Editing a nanobody against an archaeal helix-turn-helix protein

A tryptophan on a helix is the landmark of this binding site. It belongs to an HTH cro/C1-type domain-containing protein from Thermoplasmata, and the binder is a nanobody. All structures and binding effects here are model predictions, not experimental findings.

Target: MTFKTPCEKIVWNLLPAIRRELAISLINKQKLSQKEVAEKLGISEAAVSRYINGKRGGLGILKNEKVKNQIDKSAKKIINGNEEIVIKETCQVCKLLQTNEILIDIA

Starting nanobody: QVQLQESGGGLVQAGGSLRLSCAASGNTRSIGASGWYRQAPGKEREFVAGIVPGLAVYADSVKGRFTISRDNAKNTVYLQMNSLKPEDTAVYYCAAMDLRTEEKYWGQGTQVTVSS

Predicted structure:
């Protein structure tokens, strides 16, 4: 039996999806290596590789321009920050998704 | 490692209220998502409510009756359950996820029994 409840998917998949988009922005727009991204996000290089090489078809959060801009802004802040900044910026993207009703598209 | 401990379960009459608590201990600094599940005898565990920064979500069967909240200073997540029905009778489990590792942790459960 497969549940089709978006609420459960949102709770457990949203923050990982935001982290993936941050990693992609760090590589593509901030020109960091995968090793540098792993160090900045506090994850393994294998995890970074999975984020970058994974199939598209995730939560689709970049379809909204405000979210795309916030991801890129947050990535810039992460370059000059520590692990606390990564957590703070991930949470800020999550709150932006909430206030702009973008999670309706994820459902 | 993170350990989760539920409390606040018990016996209550239909229409009553209970507040469940889920206390987290250990390396809790990067816990980013939390939730409540429940399992009635002979049934599969089902999602009840979840919380991430700025968002709380609920299963349809509990919307308007249950409220999830988080106290970051106490590393504790709550489930306020109002207008309880016999169908809410179950063992309630807390779950949490570490934002860095994406590892999910589970509590041991607390029994909620709602009598007619």
């Amino acid at each position: 039996m497969t549940f089709k409840t978006p609420c459960e998917k949102i709770v457990w998949n949203l923050l990982p999806a935001i982290r993936r988009e941050l990693a992609i922005s760090l590589i593509n727009k901030q020109k960091l290596s995968q090793k540098e991204v792993a160090e900045k996000l506090g994850i393994s290089e294998a995890a970074v590789s999975r984020y970058i090489n994974g199939k598209r078809g995730g939560l689709g959060i970049l379809k909204n321009e405000k979210v795309k801009n916030q991801i890129d802004k947050s990535a810039k802040k992460i370059i000059n920050g520590n692990e606390e900044i990564v957590i703070k910026e991930t949470c800020q993207v999550c709150k932006l998704l909430q206030t702009n009703e973008i999670l309706i598209d994820i459902a | 490692q993170v350990q989760l401990q539920e409390s606040g379960g018990g016996l209550v009459q239909a229409g009553g209220s209970l507040r469940l608590s889920c206390a987290a201990s250990g390396n809790t600094r990067s816990i980013g998502a939390s939730g409540w599940y429940r399992q009635a005898p002979g049934k599969e565990r089902e999602f009840v409510a979840g919380i991430v920064p700025g968002l709380a979500v609920y299963a349809d069967s509990v919307k308007g009756r249950f409220t999830i909240s988080r106290d970051n200073a106490k590393n504790t997540v709550y489930l306020q359950m109002n207008s309880l029905k016999p169908e809410d009778t179950a063992v309630y489990y807390c779950a949490a996820m570490d934002l860095r590792t994406e590892e999910k942790y589970w509590g041991q459960g607390t029994q909620v029994t709602v009598s007619s």

Numbering is sequential along each chain, not an antibody scheme. At the start, the binder's Ala33, Tyr37, Ala95, Met97 and Lys104 surround that tryptophan, the target's Trp12. Each variant edits the parent sequence, meaning the best binder so far, and is compared with it.

We begin with leucine 99 to glycine and lysine 104 to arginine, both in CDR3. Predicted binding is worse than that of the parent sequence. Gly99 keeps a backbone hydrogen bond to the target's Arg19 but has no side chain to cover Leu15, Ile87 and Thr90 there. Position 104 meets the target's Trp12 either way, so the missing leucine is the likelier cause.

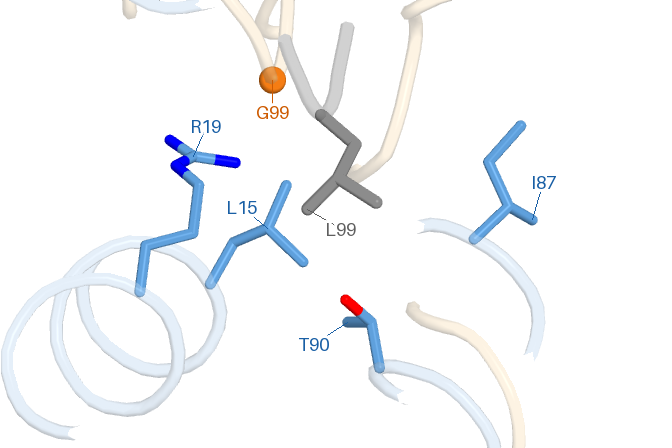
Leucine 99 to glycine beside the target's Leu15, Arg19, Ile87 and Thr90, with the old side chain gray, the new orange and the target blue. Throughout, dashed lines are the polar contacts of just the one model drawn; the discussion ignores those that don't recur across predictions.

The next variant changes methionine 97 to glutamine and arginine 100 to lysine in CDR3. The predicted effect is an improvement. Gln97 gives up the target's Pro16 but stays against Trp12 and hydrogen-bonds to its backbone, which methionine's side chain cannot do. Lys100 preserves the salt bridge to the target's Glu83. Both edits enter the parent sequence.

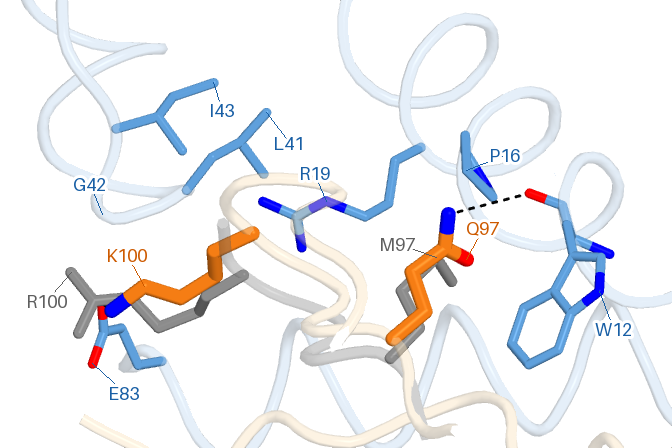
Methionine 97 to glutamine and arginine 100 to lysine, with the target's Trp12, Pro16, Gly42 and Glu83.

Arginine 29 to leucine in CDR1 comes with glycine 54 to leucine, leucine 55 to isoleucine and tyrosine 58 to glutamate in CDR2. These render the modelled binder less sticky. Leu54 reaches the target's Lys95 and Gln98, but the binder's Val52 and Pro53 both leave the target's Cys94. The new contacts may come at the cost of the loop's fit.

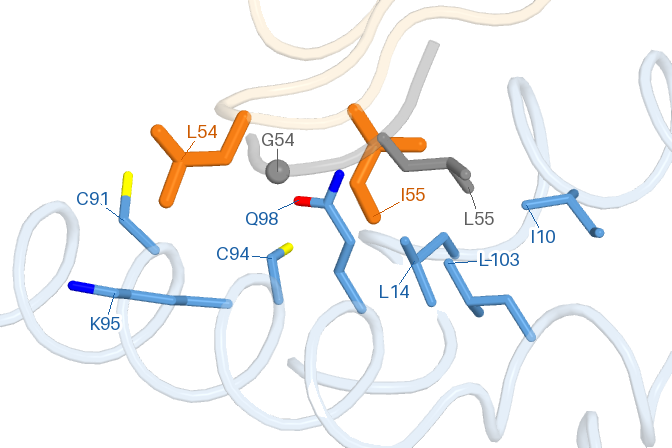
Glycine 54 to leucine and leucine 55 to isoleucine, near the target's Cys94, Lys95 and Gln98.

If we introduce alanine 33 to tyrosine in CDR1 and isoleucine 51 to tryptophan in CDR2, we see far looser predicted binding. No reliable pose emerges. Ala33 sits against the target's Val11 and Trp12, while Ile51 only grazes Val11, and there may be no room for one or both rings.

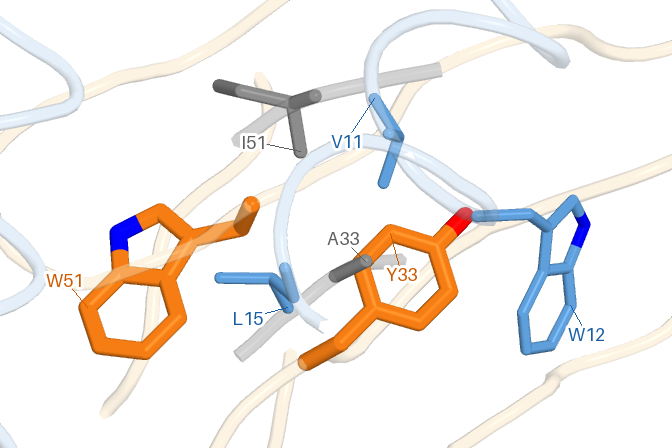
Alanine 33 to tyrosine and isoleucine 51 to tryptophan, with the target's Val11, Trp12 and Leu15.

In CDR3, the computed effect of alanine 96 to tyrosine with glutamine 97 to methionine is negative. Tyr96 hardly meets the target, while Met97 regains the target's Pro16 and loses the hydrogen bond to Trp12. This fits the idea that the bond matters, though the tyrosine could share the blame.

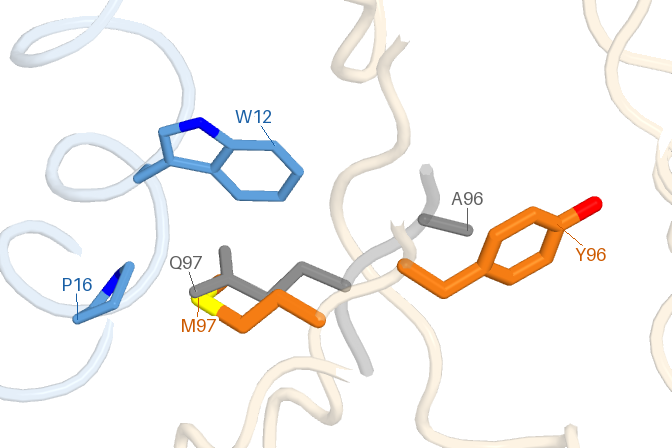
Alanine 96 to tyrosine and glutamine 97 to methionine, beside the target's Trp12 and Pro16.

After arginine 29 to asparagine and glycine 54 to arginine, predicted binding is worse than that of the parent sequence. Asn29 makes no lasting contact. Arg54 forms a backbone hydrogen bond to the target's Gln98 but brings a positive charge close to Lys95. Repulsion could explain why the binder's Pro53 leaves the target's Cys94 and Lys95.

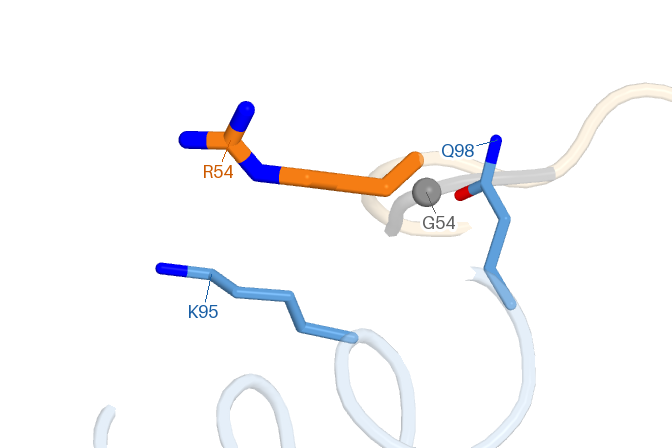
Glycine 54 to arginine, near the target's Lys95 and Gln98.

Next come serine 30 to asparagine, glycine 32 to methionine, valine 52 to leucine and lysine 104 to arginine. Their predicted effect is an improvement. In CDR1, Met32 reaches the target's Ile87 and Cys91, while Asn30 stays peripheral. In CDR2, the longer Leu52 adds the target's Ile10 and Leu14 to Val11, Leu15 and Cys94. Fuller burial of this nonpolar surface plausibly helps, though the binder's Glu44 also gains a salt bridge to the target's Lys4. All four edits are carried forward.

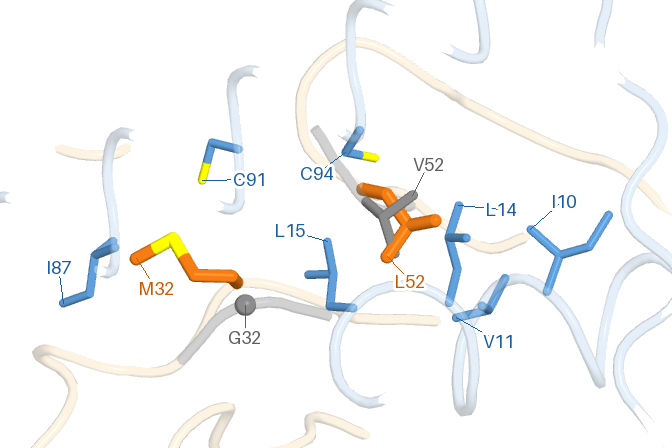
Glycine 32 to methionine and valine 52 to leucine, with the target's Ile10, Leu14, Ile87 and Cys91.

Arginine 29 to tyrosine and lysine 100 to arginine render the modelled binder less sticky. Tyr29 settles against the target's Glu83 and Ile87, while Arg100 lacks the salt bridge that lysine makes to Glu83. Arginine made that bridge in the starting design, so the nearby tyrosine may be interfering.

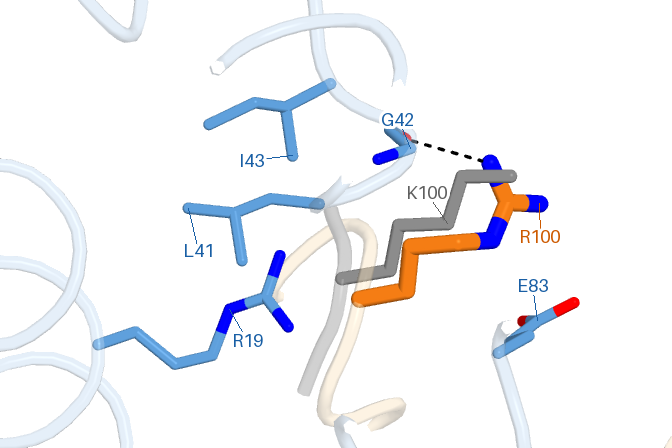
Lysine 100 to arginine, near the target's Gly42, Ile43 and Glu83.

If we introduce proline 53 to methionine and leucine 55 to glutamine in CDR2, we see far looser predicted binding. Met53 keeps the target's Leu15 and Cys91 but loses Cys94 and Lys95, and Gln55 only brushes Gln98. The binder's Met32 and Leu52 also shed contacts, suggesting that the rigid proline helps seat its neighbors.

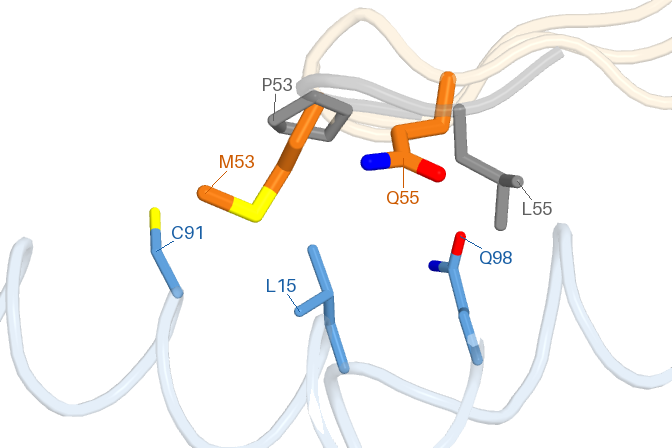
Proline 53 to methionine and leucine 55 to glutamine, with the old binder laid onto the new pose beside the target's Leu15, Cys91 and Gln98.

The computed effect of leucine 52 to tyrosine, glycine 54 to alanine, valine 57 to glutamate and leucine 99 to methionine is strongly negative. The pose is too uncertain to interpret. Tyrosine may overfill the site around the target's Val11 and Leu15, and glutamate would put a charge beside Cys7.

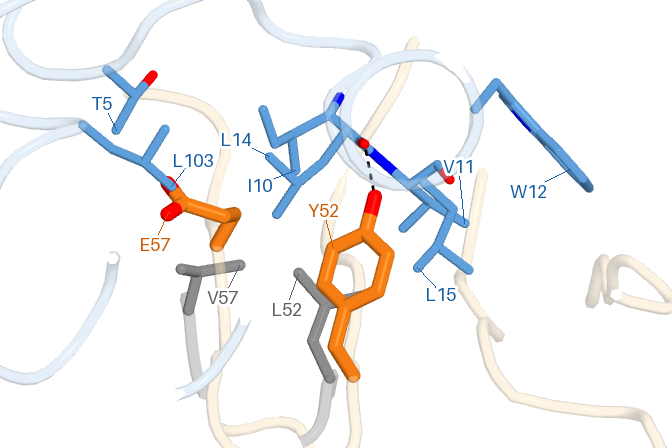
Leucine 52 to tyrosine and valine 57 to glutamate, with the target's Ile10, Val11, Leu14 and Leu15.

After asparagine 30 to serine, serine 34 to histidine, alanine 96 to threonine and leucine 99 to phenylalanine, predicted binding is worse. The first three lie at the fringe, and Phe99 covers the same target residues as leucine. However, the binder's Gln97 loses its hydrogen bond to the target's Trp12, perhaps because extra bulk shifts CDR3.

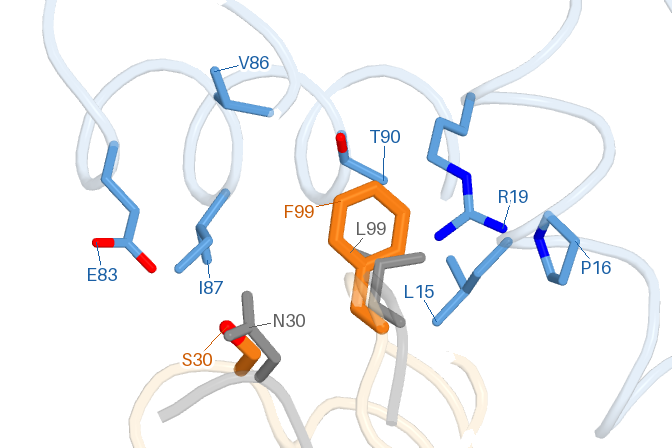
Leucine 99 to phenylalanine and asparagine 30 to serine, near the target's Leu15, Arg19, Glu83 and Thr90.

The predicted effect of leucine 55 to threonine with glutamine 97 to isoleucine is a large reduction. No dependable pose is found. Isoleucine's side chain cannot hydrogen-bond to the target's Trp12 backbone, and threonine offers Gln98 less surface, so either might contribute.

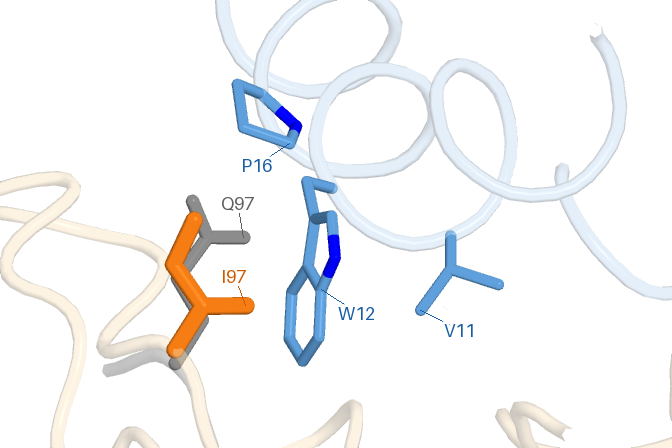
Glutamine 97 to isoleucine, laid onto the earlier design's pose beside the target's Val11, Trp12 and Pro16.

Serine 34 to glycine and glycine 54 to arginine render the modelled binder much less sticky. Position 34 remains marginal, while Arg54 again approaches the like charge of the target's Lys95. The binder's Met32 comes off the target's Cys91, and Leu52 off Ile10 and Cys94, so the disturbance seems to spread.

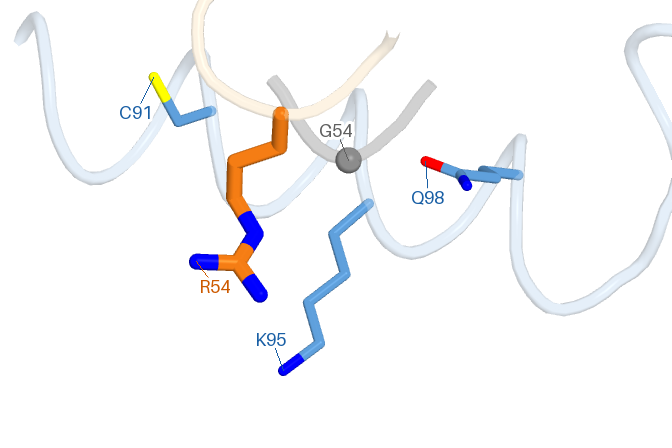
Glycine 54 to arginine, with the target's Cys91, Lys95 and Gln98.

If we introduce alanine 56 to threonine and valine 57 to phenylalanine in CDR2, we see tighter predicted binding. Valine reaches only the target's Cys7, whereas the ring also covers Ile10 and Val11. The binder's Leu52 gives up Ile10, but Leu55 gains the target's Cys94 and Leu97. Thr56 has no stable contact, making phenylalanine the likelier contributor. Both edits join the parent sequence.

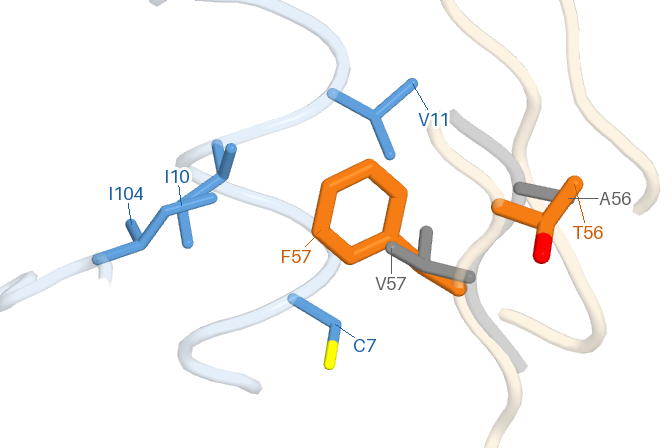
Alanine 56 to threonine and valine 57 to phenylalanine, with the target's Cys7, Ile10 and Val11.

The computed effect of tyrosine 58 to phenylalanine with arginine 104 to glycine is about neutral. Either ring at 58 only skims the target's Cys7. Gly104 abandons the target's Trp12, which suggests that this contact is dispensable. The parent sequence is unchanged.

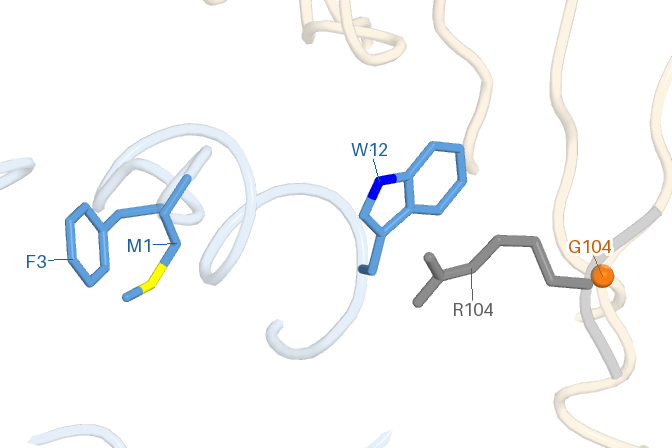
Arginine 104 to glycine, with the target's Met1, Phe3 and Trp12.

After serine 34 to isoleucine and glycine 54 to lysine, predicted binding is far worse. Ile34 gains nothing. Lys54 makes a backbone hydrogen bond to the target's Gln98, but the binder's Pro53 loses the target's Lys95 and Leu55 loses Leu97. Since uncharged replacements at 54 also appear in poorer variants, the loop may need glycine's small size or backbone freedom.

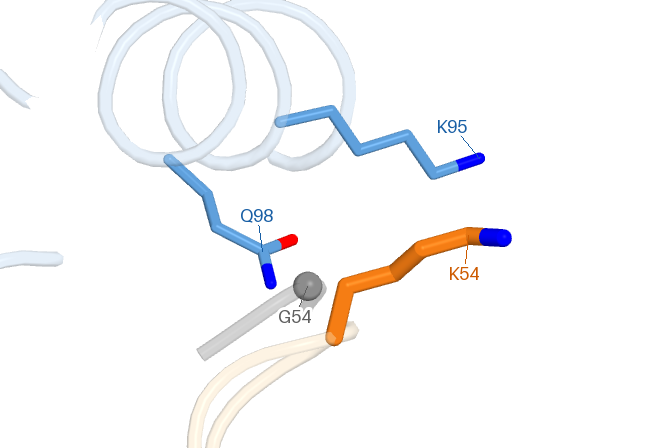
Glycine 54 to lysine, beside the target's Lys95 and Gln98.

The predicted effect of arginine 29 to lysine, proline 53 to leucine, leucine 55 to phenylalanine and phenylalanine 57 to isoleucine is a large reduction. Lys29 lacks the salt bridge that Arg29 now makes to the target's Glu84. Leu53 loses the target's Lys95, Phe55 trades Cys94 and Leu97 for Leu103, and Ile57 misses Val11. The new residues apparently fit less well, though their effects cannot be separated.

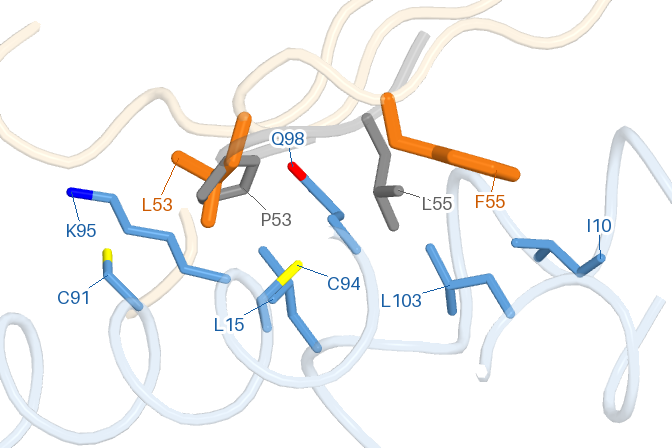
Proline 53 to leucine and leucine 55 to phenylalanine, near the target's Cys94, Lys95, Gln98 and Leu103.

The best design is therefore the variant that introduces Thr56 and Phe57, also carrying Asn30, Met32, Leu52, Gln97, Lys100 and Arg104. It is predicted to bind far better than the start, with a confidently modelled interface.

Final nanobody: QVQLQESGGGLVQAGGSLRLSCAASGNTRNIMASGWYRQAPGKEREFVAGILPGLTFYADSVKGRFTISRDNAKNTVYLQMNSLKPEDTAVYYCAAQDLKTEERYWGQGTQVTVSS

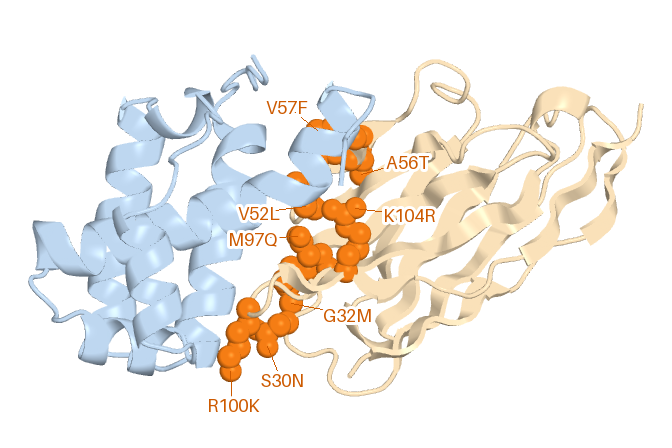
The final complex, with the target pale blue, the binder pale orange and side chains that differ from the start as orange spheres.

The predictions favor close nonpolar coverage of the target's helices, though every edit was tried in company. In the binder, that means methionine at 32, leucine at 52, 55 and 99, proline at 53 and an aromatic ring at 57. Around the target's Trp12, they favor a small residue at 33 and a glutamine at 97 that bonds to the backbone, alongside the unedited framework residues Tyr37 and Phe47. At the rim, the binder's Arg29 and Lys100 supply positive partners for the target's Glu84 and Glu83, while 58 and 104 appear more tolerant.

The same predictions argue against replacing the binder's Pro53 or Gly54, placing positive charge near the target's Lys95, stripping the side chain from binder position 99, or crowding positions 33, 51 and 52 with large rings.